Researcher: The target is bacterial integration host factor subunit beta: MTKADIVDIISKGTGLTKLETAAVIDGFLATVSYALQNGKRVEIRGFGTFCLRERKEKHVPNPRTGKMMIIPHRIVPDFKPSPQLKNTVMEGMKKSGKFVSRTEESQTDIFSELDRLE

The starting minibinder is: DERSEPTRFVRRLAGLAFALIKALASGSSKDIVVDPEKTELSEEQFRKFIKFLKKYKKKAKSQEELAELLVAAMAQ

A model of the two together, with the target as the first chain:
């Protein structure tokens, strides 16, 4: 699924033009990226948090050659899903039959009752 | 009329974008927190914000420039 596919789905569901819909989506994505570029965290309540994660330099053997390689120190974007999103996704996977858990079936009900997609 | 579920969804998405731009324009907080249920724009606010987004999307040469332009314009 591409951004263009998402724009098409939303514009048909709302009656907005594709241009208007794309403007909203592009504005949102651009500002999240800009916030991260400036060292900020963006929490969207009920959904999750966009943030930065620091990755340490590593010296590891190359599995093909055995020679040592350096994975550099870096900062990467990260997303931490909220409990509500985690529960919604798991409920959806169970409902569609794509996931069967032997140990986690009892944990989903508390968060599914708090799902507030209004 | 405009109170249908899809219309409310788009107003909330636009409201998220507006809240983010406003928070970035203020420059004060390292932690930006937005609530989709509290950011829904009125129909008038939504139409004005859409025009604002379209204006700067036309001017921007990249997504990075778009964000800079939106934040700078909101800071006025």

All structures and binding outcomes here are computed, and none is measured.

The first variant changes the binder's Asp35 to Asn, Leu53 to Arg and Ala67 to Leu. On the target, Asp35 touches Arg45, Leu53 rests on Ala23 and Val24, and Ala67 meets Ala30 and Tyr34. What happens?

Modeller: Predicted affinity falls. Asn35 still touches Arg45, but Arg53 only grazes the target, Leu67 loses Ala30, and the binder's Lys57 loses its salt bridge to target Asp26. Putting a charge against a hydrophobic patch is a plausible cause, though no change is isolated.

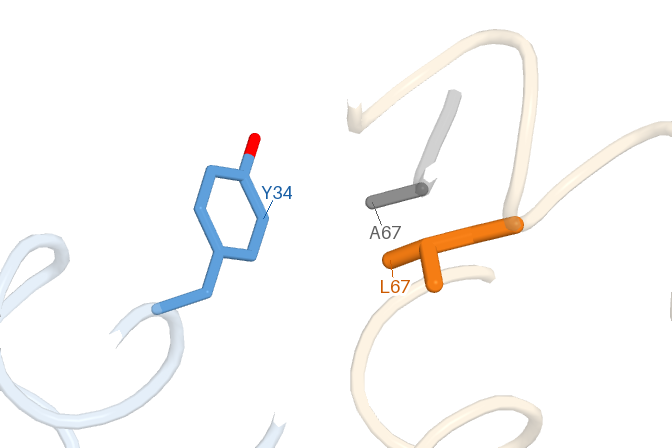
Ala67 to Leu near target Tyr34, with the old binder laid onto the new pose, the old side chain gray, the new one orange and target residues blue. Each close-up shows one of several predicted models, with close polar atoms joined by dashes; the discussion ignores those that don't recur across predictions.

Researcher: What about Glu64 to Arg, in the third helix? Glu64 just brushes the target's Gln37.

Modeller: Predicted affinity holds level, so the starting design stays. Arginine's contact is equally faint, suggesting that charge matters little at this edge.

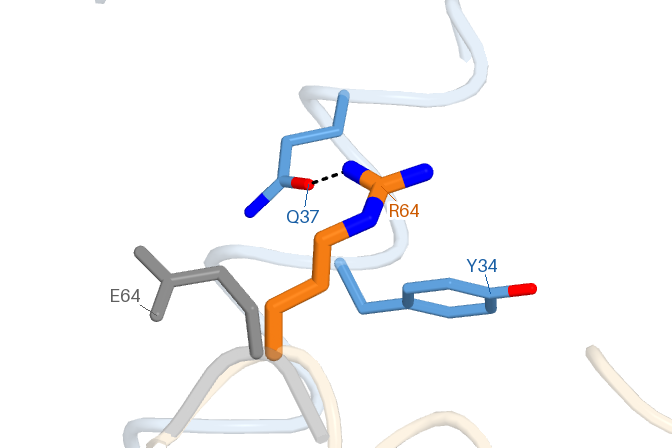
Glu64 to Arg beside target Tyr34 and Gln37.

Researcher: Next come Glu5 to Gln, Leu16 to Tyr and Lys57 to Gln. Glu5 has no lasting contact, Leu16 lies against target Phe28 and Ile44, and Lys57 touches Ala23 and pairs with Asp26.

Modeller: The calculation has no real preference. Tyr16 keeps leucine's partners, while Gln57 keeps Ala23 and hydrogen-bonds to Asp26, perhaps standing in for the salt bridge.

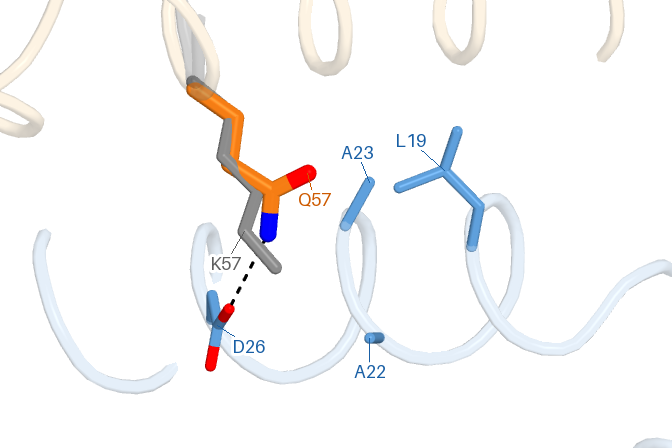
Lys57 to Gln near target Leu19, Ala23 and Asp26.

Researcher: And Val34 to Tyr, Pro36 to Gly and Leu66 to Gln? Val34 makes backbone hydrogen bonds with target Glu43 and Arg45 and touches Ile44. Pro36 covers Ile44 and Arg45, and Leu66 meets Asp26 and Ala30.

Modeller: That brings a large predicted loss. Tyr34 preserves valine's contacts, but Gly36 loses hold of the target and Gln66 only skims it. Reduced nonpolar contact and a floppier loop could both contribute.

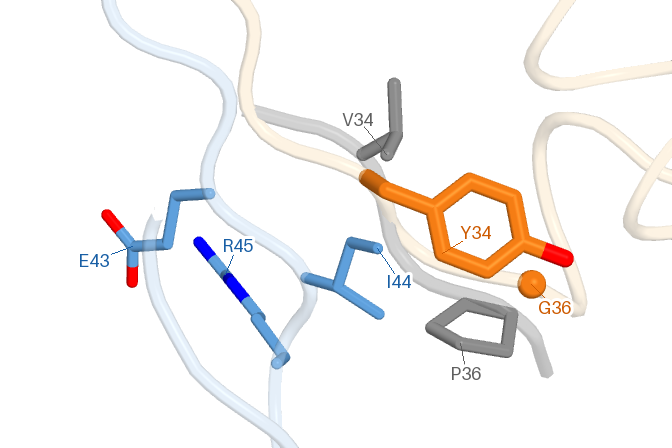
Val34 to Tyr and Pro36 to Gly along target Glu43, Ile44 and Arg45.

Researcher: Suppose we change Glu5 to Lys, Leu20 to Met and Val34 to Leu. Glu5 is away from the target, Leu20 contacts its Phe28 and Val42, and Val34 pairs with its strand and touches Ile44.

Modeller: Predicted affinity is about the same. Met20 additionally reaches Thr31 and Val32, while Leu34 keeps the backbone bonds but loses Ile44. Gains and losses may cancel, and the starting design remains the best so far.

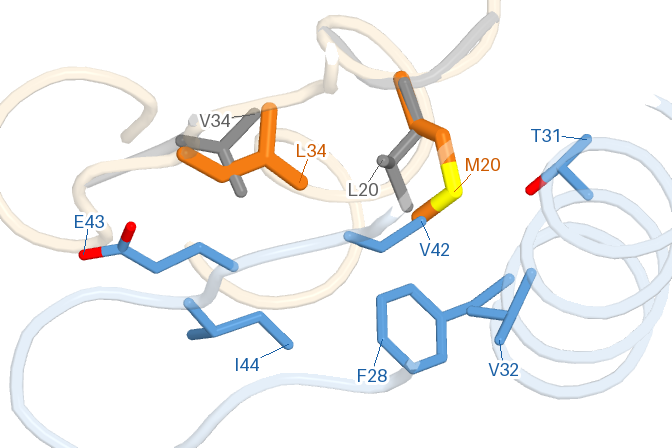
Leu20 to Met and Val34 to Leu near target Phe28, Thr31, Val32, Val42 and Ile44.

Researcher: How does Asp31 to Glu fare? This loop residue forms a salt bridge with the target's Arg41.

Modeller: There is no appreciable predicted change. Glutamate keeps the bridge and also lies along Arg41, but its extra length apparently adds little.

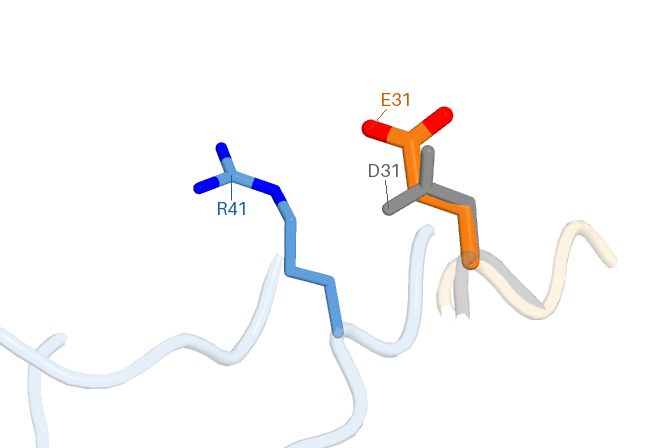
Asp31 to Glu beside target Arg41.

Researcher: What of Pro6 to Leu, in the first helix? Pro6 sits against target Gly13 and Thr14.

Modeller: Predicted affinity rises, and this becomes the best design so far. Leu6 touches the same residues, and the binder's Asp31 even loses its salt bridge, so the contacts don't explain the gain. Leucine may fit better over the small glycine or steady the helix.

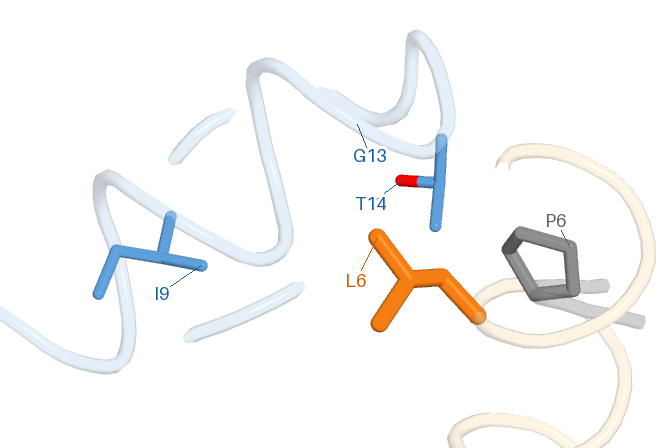
Pro6 to Leu near target Ile9, Gly13 and Thr14.

Researcher: With Leu6 in place, the next change is Ile21 to Leu. Ile21 leans on the target's Thr31.

Modeller: The calculation rates the two about equally, so isoleucine stays. Leucine also touches Thr31, suggesting that either branching pattern fits.

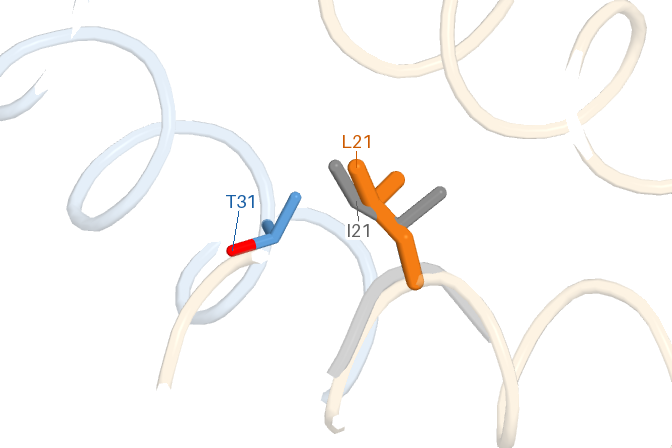
Ile21 to Leu beside target Thr31.

Researcher: Now take Thr7 to Glu, Ile32 to Asn and Asp35 to Glu. Thr7 grazes target Thr14, and Asp35 touches Arg45. Ile32 rests on Lys40 and makes backbone bonds with Arg41 and Glu43.

Modeller: This variant is strongly disfavored by the calculation, although Glu7 contacts Thr14 and Glu35 gains a salt bridge to Arg45. Asn32 keeps the backbone bonds but shifts from Lys40 to Val42, and the binder's Val34 loses Ile44. A polar residue may weaken packing along this strand, though the blame can't be apportioned.

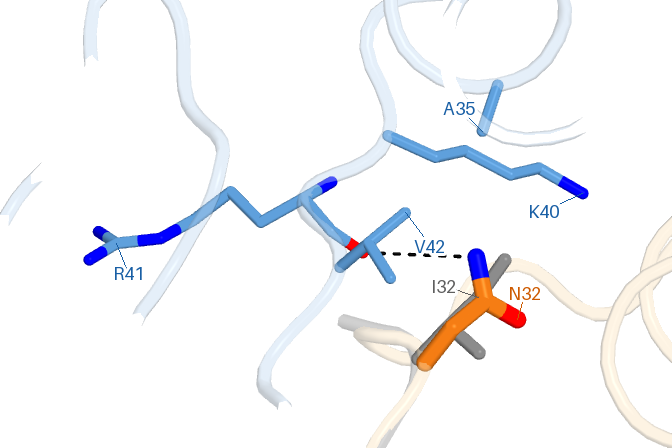
Ile32 to Asn near target Ala35, Lys40, Arg41 and Val42.

Researcher: What about Val10 to Ile, Leu13 to Tyr and Gln63 to Tyr? On the target, Val10 touches Leu16, Leu13 covers Val24 and Phe28, and Gln63 meets Ala30.

Modeller: The result is a predicted loss. The binder's Ile10 adds target Ile10 and Val24, and Tyr63 adds Leu29 and a hydrogen bond to Asp26. However, Tyr13 loses Phe28 and hardly reaches Val24. A poor fit on that hydrophobic patch may outweigh the additions.

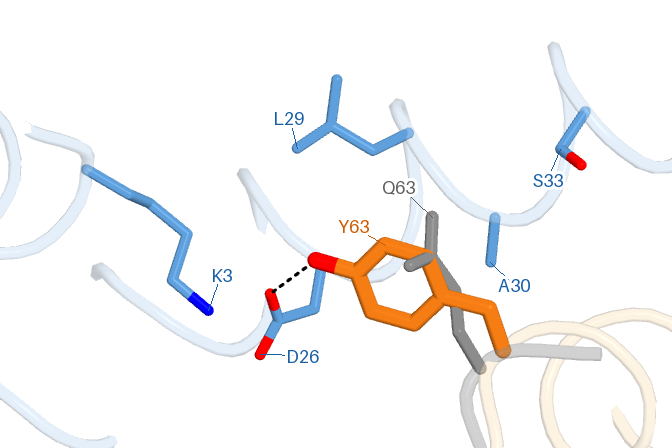
Gln63 to Tyr near target Asp26, Leu29, Ala30 and Ser33.

Researcher: Another variant combines Ala14 to Leu, Asp31 to Ser and Glu64 to Ile. Ala14 sits on target Val24, Asp31 now only brushes Arg41, and Glu64 touches Gln37.

Modeller: Predicted affinity falls sharply. All three keep similar contacts, which leaves the drop unexplained. One possibility is that leucine crowds a space sized for alanine.

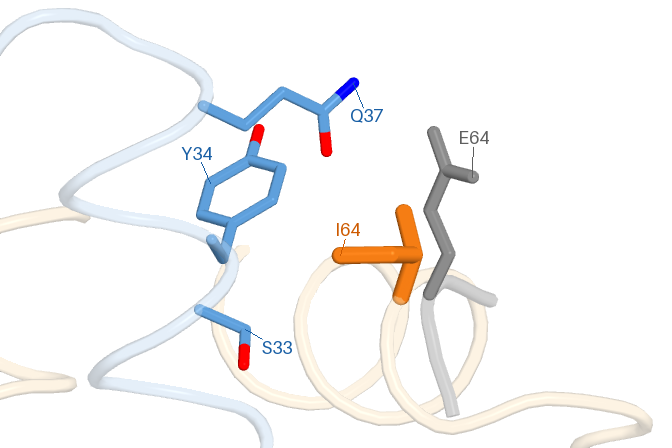
Glu64 to Ile near target Ser33, Tyr34 and Gln37.

Researcher: And Lys54 to Arg, Lys57 to Asp and Ala67 to Leu? Lys54 skims target Glu20 and Ala23, Lys57 touches Ala23 and bridges to Asp26, and Ala67 meets Ala30 and Tyr34.

Modeller: The calculation disfavors it. Arg54 grazes Leu19 and Leu67 adds Thr31, but Asp57 loses contact, plausibly repelled by Asp26. Both variants carrying Leu67 also lose the binder's Ile21 contact with Thr31, so its bulk is another suspect.

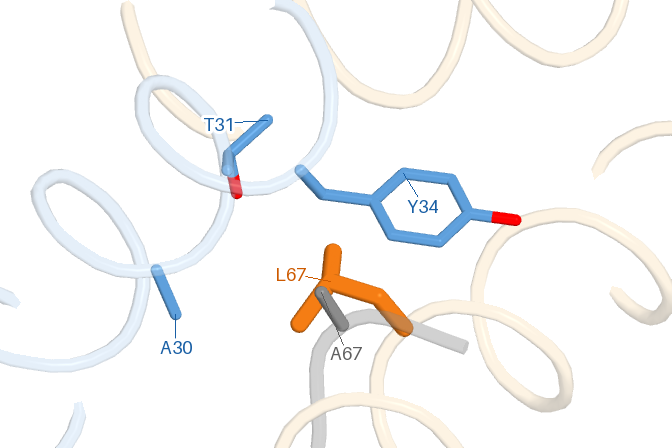
Ala67 to Leu against target Ala30, Thr31 and Tyr34.

Researcher: Next are Thr7 to Arg, Glu64 to Asp and Leu70 to Arg. Thr7 lightly touches target Thr14, Glu64 contacts Gln37, and Leu70 brushes Gly27 and Thr31.

Modeller: The predicted loss is large. Arg7 rests on Thr14, Asp64 loses Gln37, and Arg70 only grazes Tyr34. The binder's Leu66 and Ala67 lose Asp26 and Ala30 respectively. A charge at 70 may unsettle the third helix, though both variants replacing Thr7 also fare poorly.

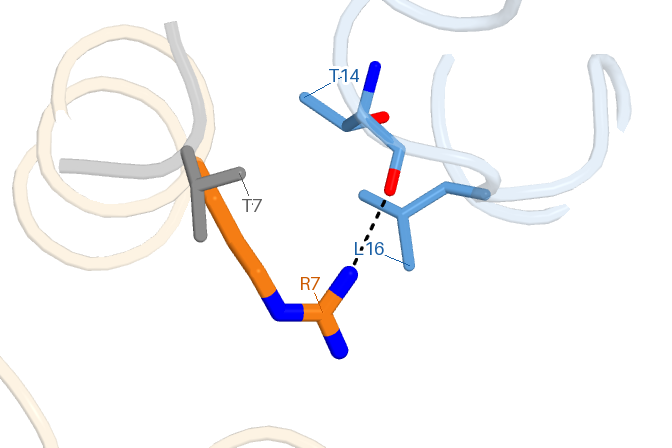
Thr7 to Arg near target Thr14 and Leu16.

Researcher: What does Leu13 to Thr do alone? Leu13 lies across the target's Val24 and Phe28.

Modeller: Predicted affinity falls. Threonine loses Phe28 and scarcely reaches Val24, much as tyrosine did. With both a smaller and a larger replacement failing to cover the patch, leucine's shape and nonpolar character seem to matter.

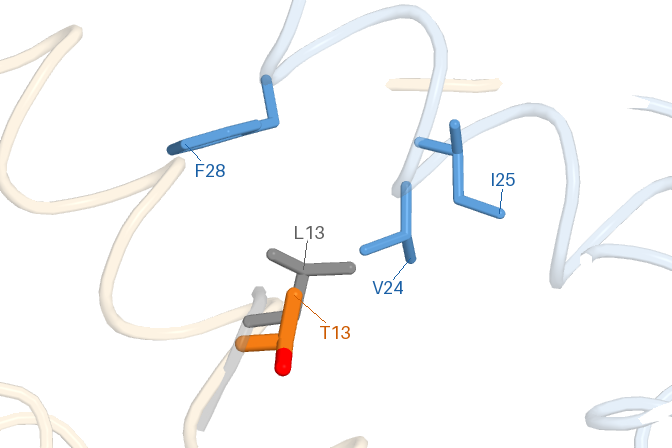
Leu13 to Thr near target Val24, Ile25 and Phe28.

Researcher: Consider Val10 to Ile, Ala17 to Thr and Lys30 to Gly. Val10 touches target Leu16, Ala17 sits on Phe28, and Lys30 makes a backbone hydrogen bond with Arg41.

Modeller: This gives a predicted gain, and all three changes join Leu6 in the best design so far. The binder's Ile10 again adds target Ile10 and Val24, and Thr17 adds Gly27. Gly30 loses the backbone bond, and the binder's Leu16 loses Phe28. Fuller packing along the first helix may be responsible, but no change earns individual credit. Isoleucine also appeared in a disfavored variant, where Leu13 was replaced.

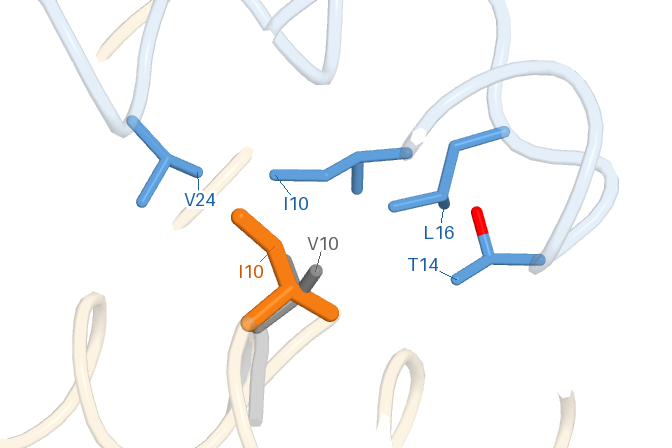
Val10 to Ile among target Ile10, Thr14, Leu16 and Val24.

Researcher: On that design, what about Asp35 to Asn? Asp35 lies against the target's Arg45.

Modeller: Predicted affinity is essentially unchanged, so aspartate stays. Asparagine keeps the contact, suggesting that the charge is dispensable and that the first variant's loss came from its other changes.

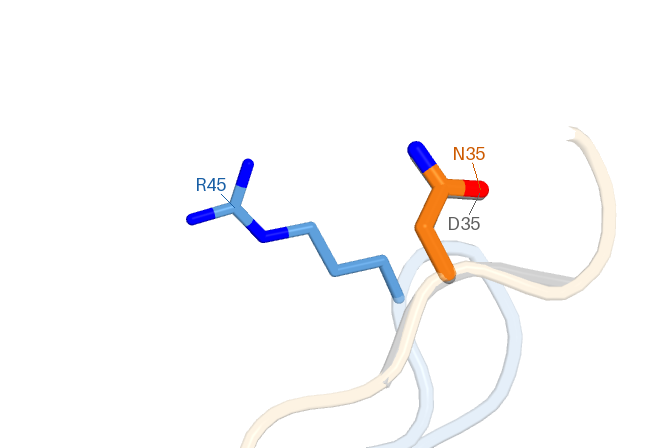
Asp35 to Asn beside target Arg45.

Researcher: Which design comes out best overall?

Modeller: The one with Pro6 to Leu, Val10 to Ile, Ala17 to Thr and Lys30 to Gly. It has a confidently modelled interface and a large predicted gain over the start: DERSELTRFIRRLAGLTFALIKALASGSSGDIVVDPEKTELSEEQFRKFIKFLKKYKKKAKSQEELAELLVAAMAQ

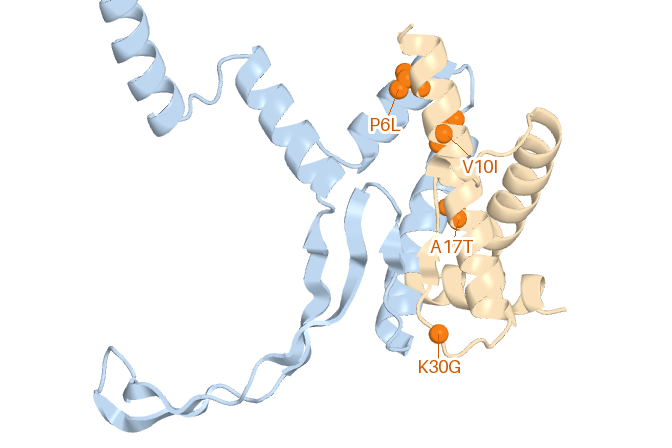
The final complex, with the target pale blue, the binder pale orange and side chains that differ from the start as orange spheres.

Researcher: So what does this target want from a binder?

Modeller: The predictions favor a closely fitted, mostly nonpolar first helix. That means Leu6 over target Gly13, and Leu13 across Val24 and Phe28, accompanied by isoleucine at 10, small residues at 14 and 17, and hydrophobic ones at 16, 20 and 21.

They also favor keeping binder residues 32 to 34 paired with the target's Arg41 to Arg45, with Ile32 and Pro36 retained. On the other helices, the favored design has Leu53 on target Ala23 and Val24, a hydrogen-bond donor at 57 facing Asp26, Leu66 and Ala67 against Ala30, and leucine at 70.

The clearest thing to avoid is threonine or tyrosine at 13. Variants with combined changes also argue, less certainly, against charge at 7, 53 or 70, an acid at 57, polar residues at 32 or 66, glycine at 36, and bulk at 14 or 67. Extra contacts or a new salt bridge do not by themselves ensure a predicted gain.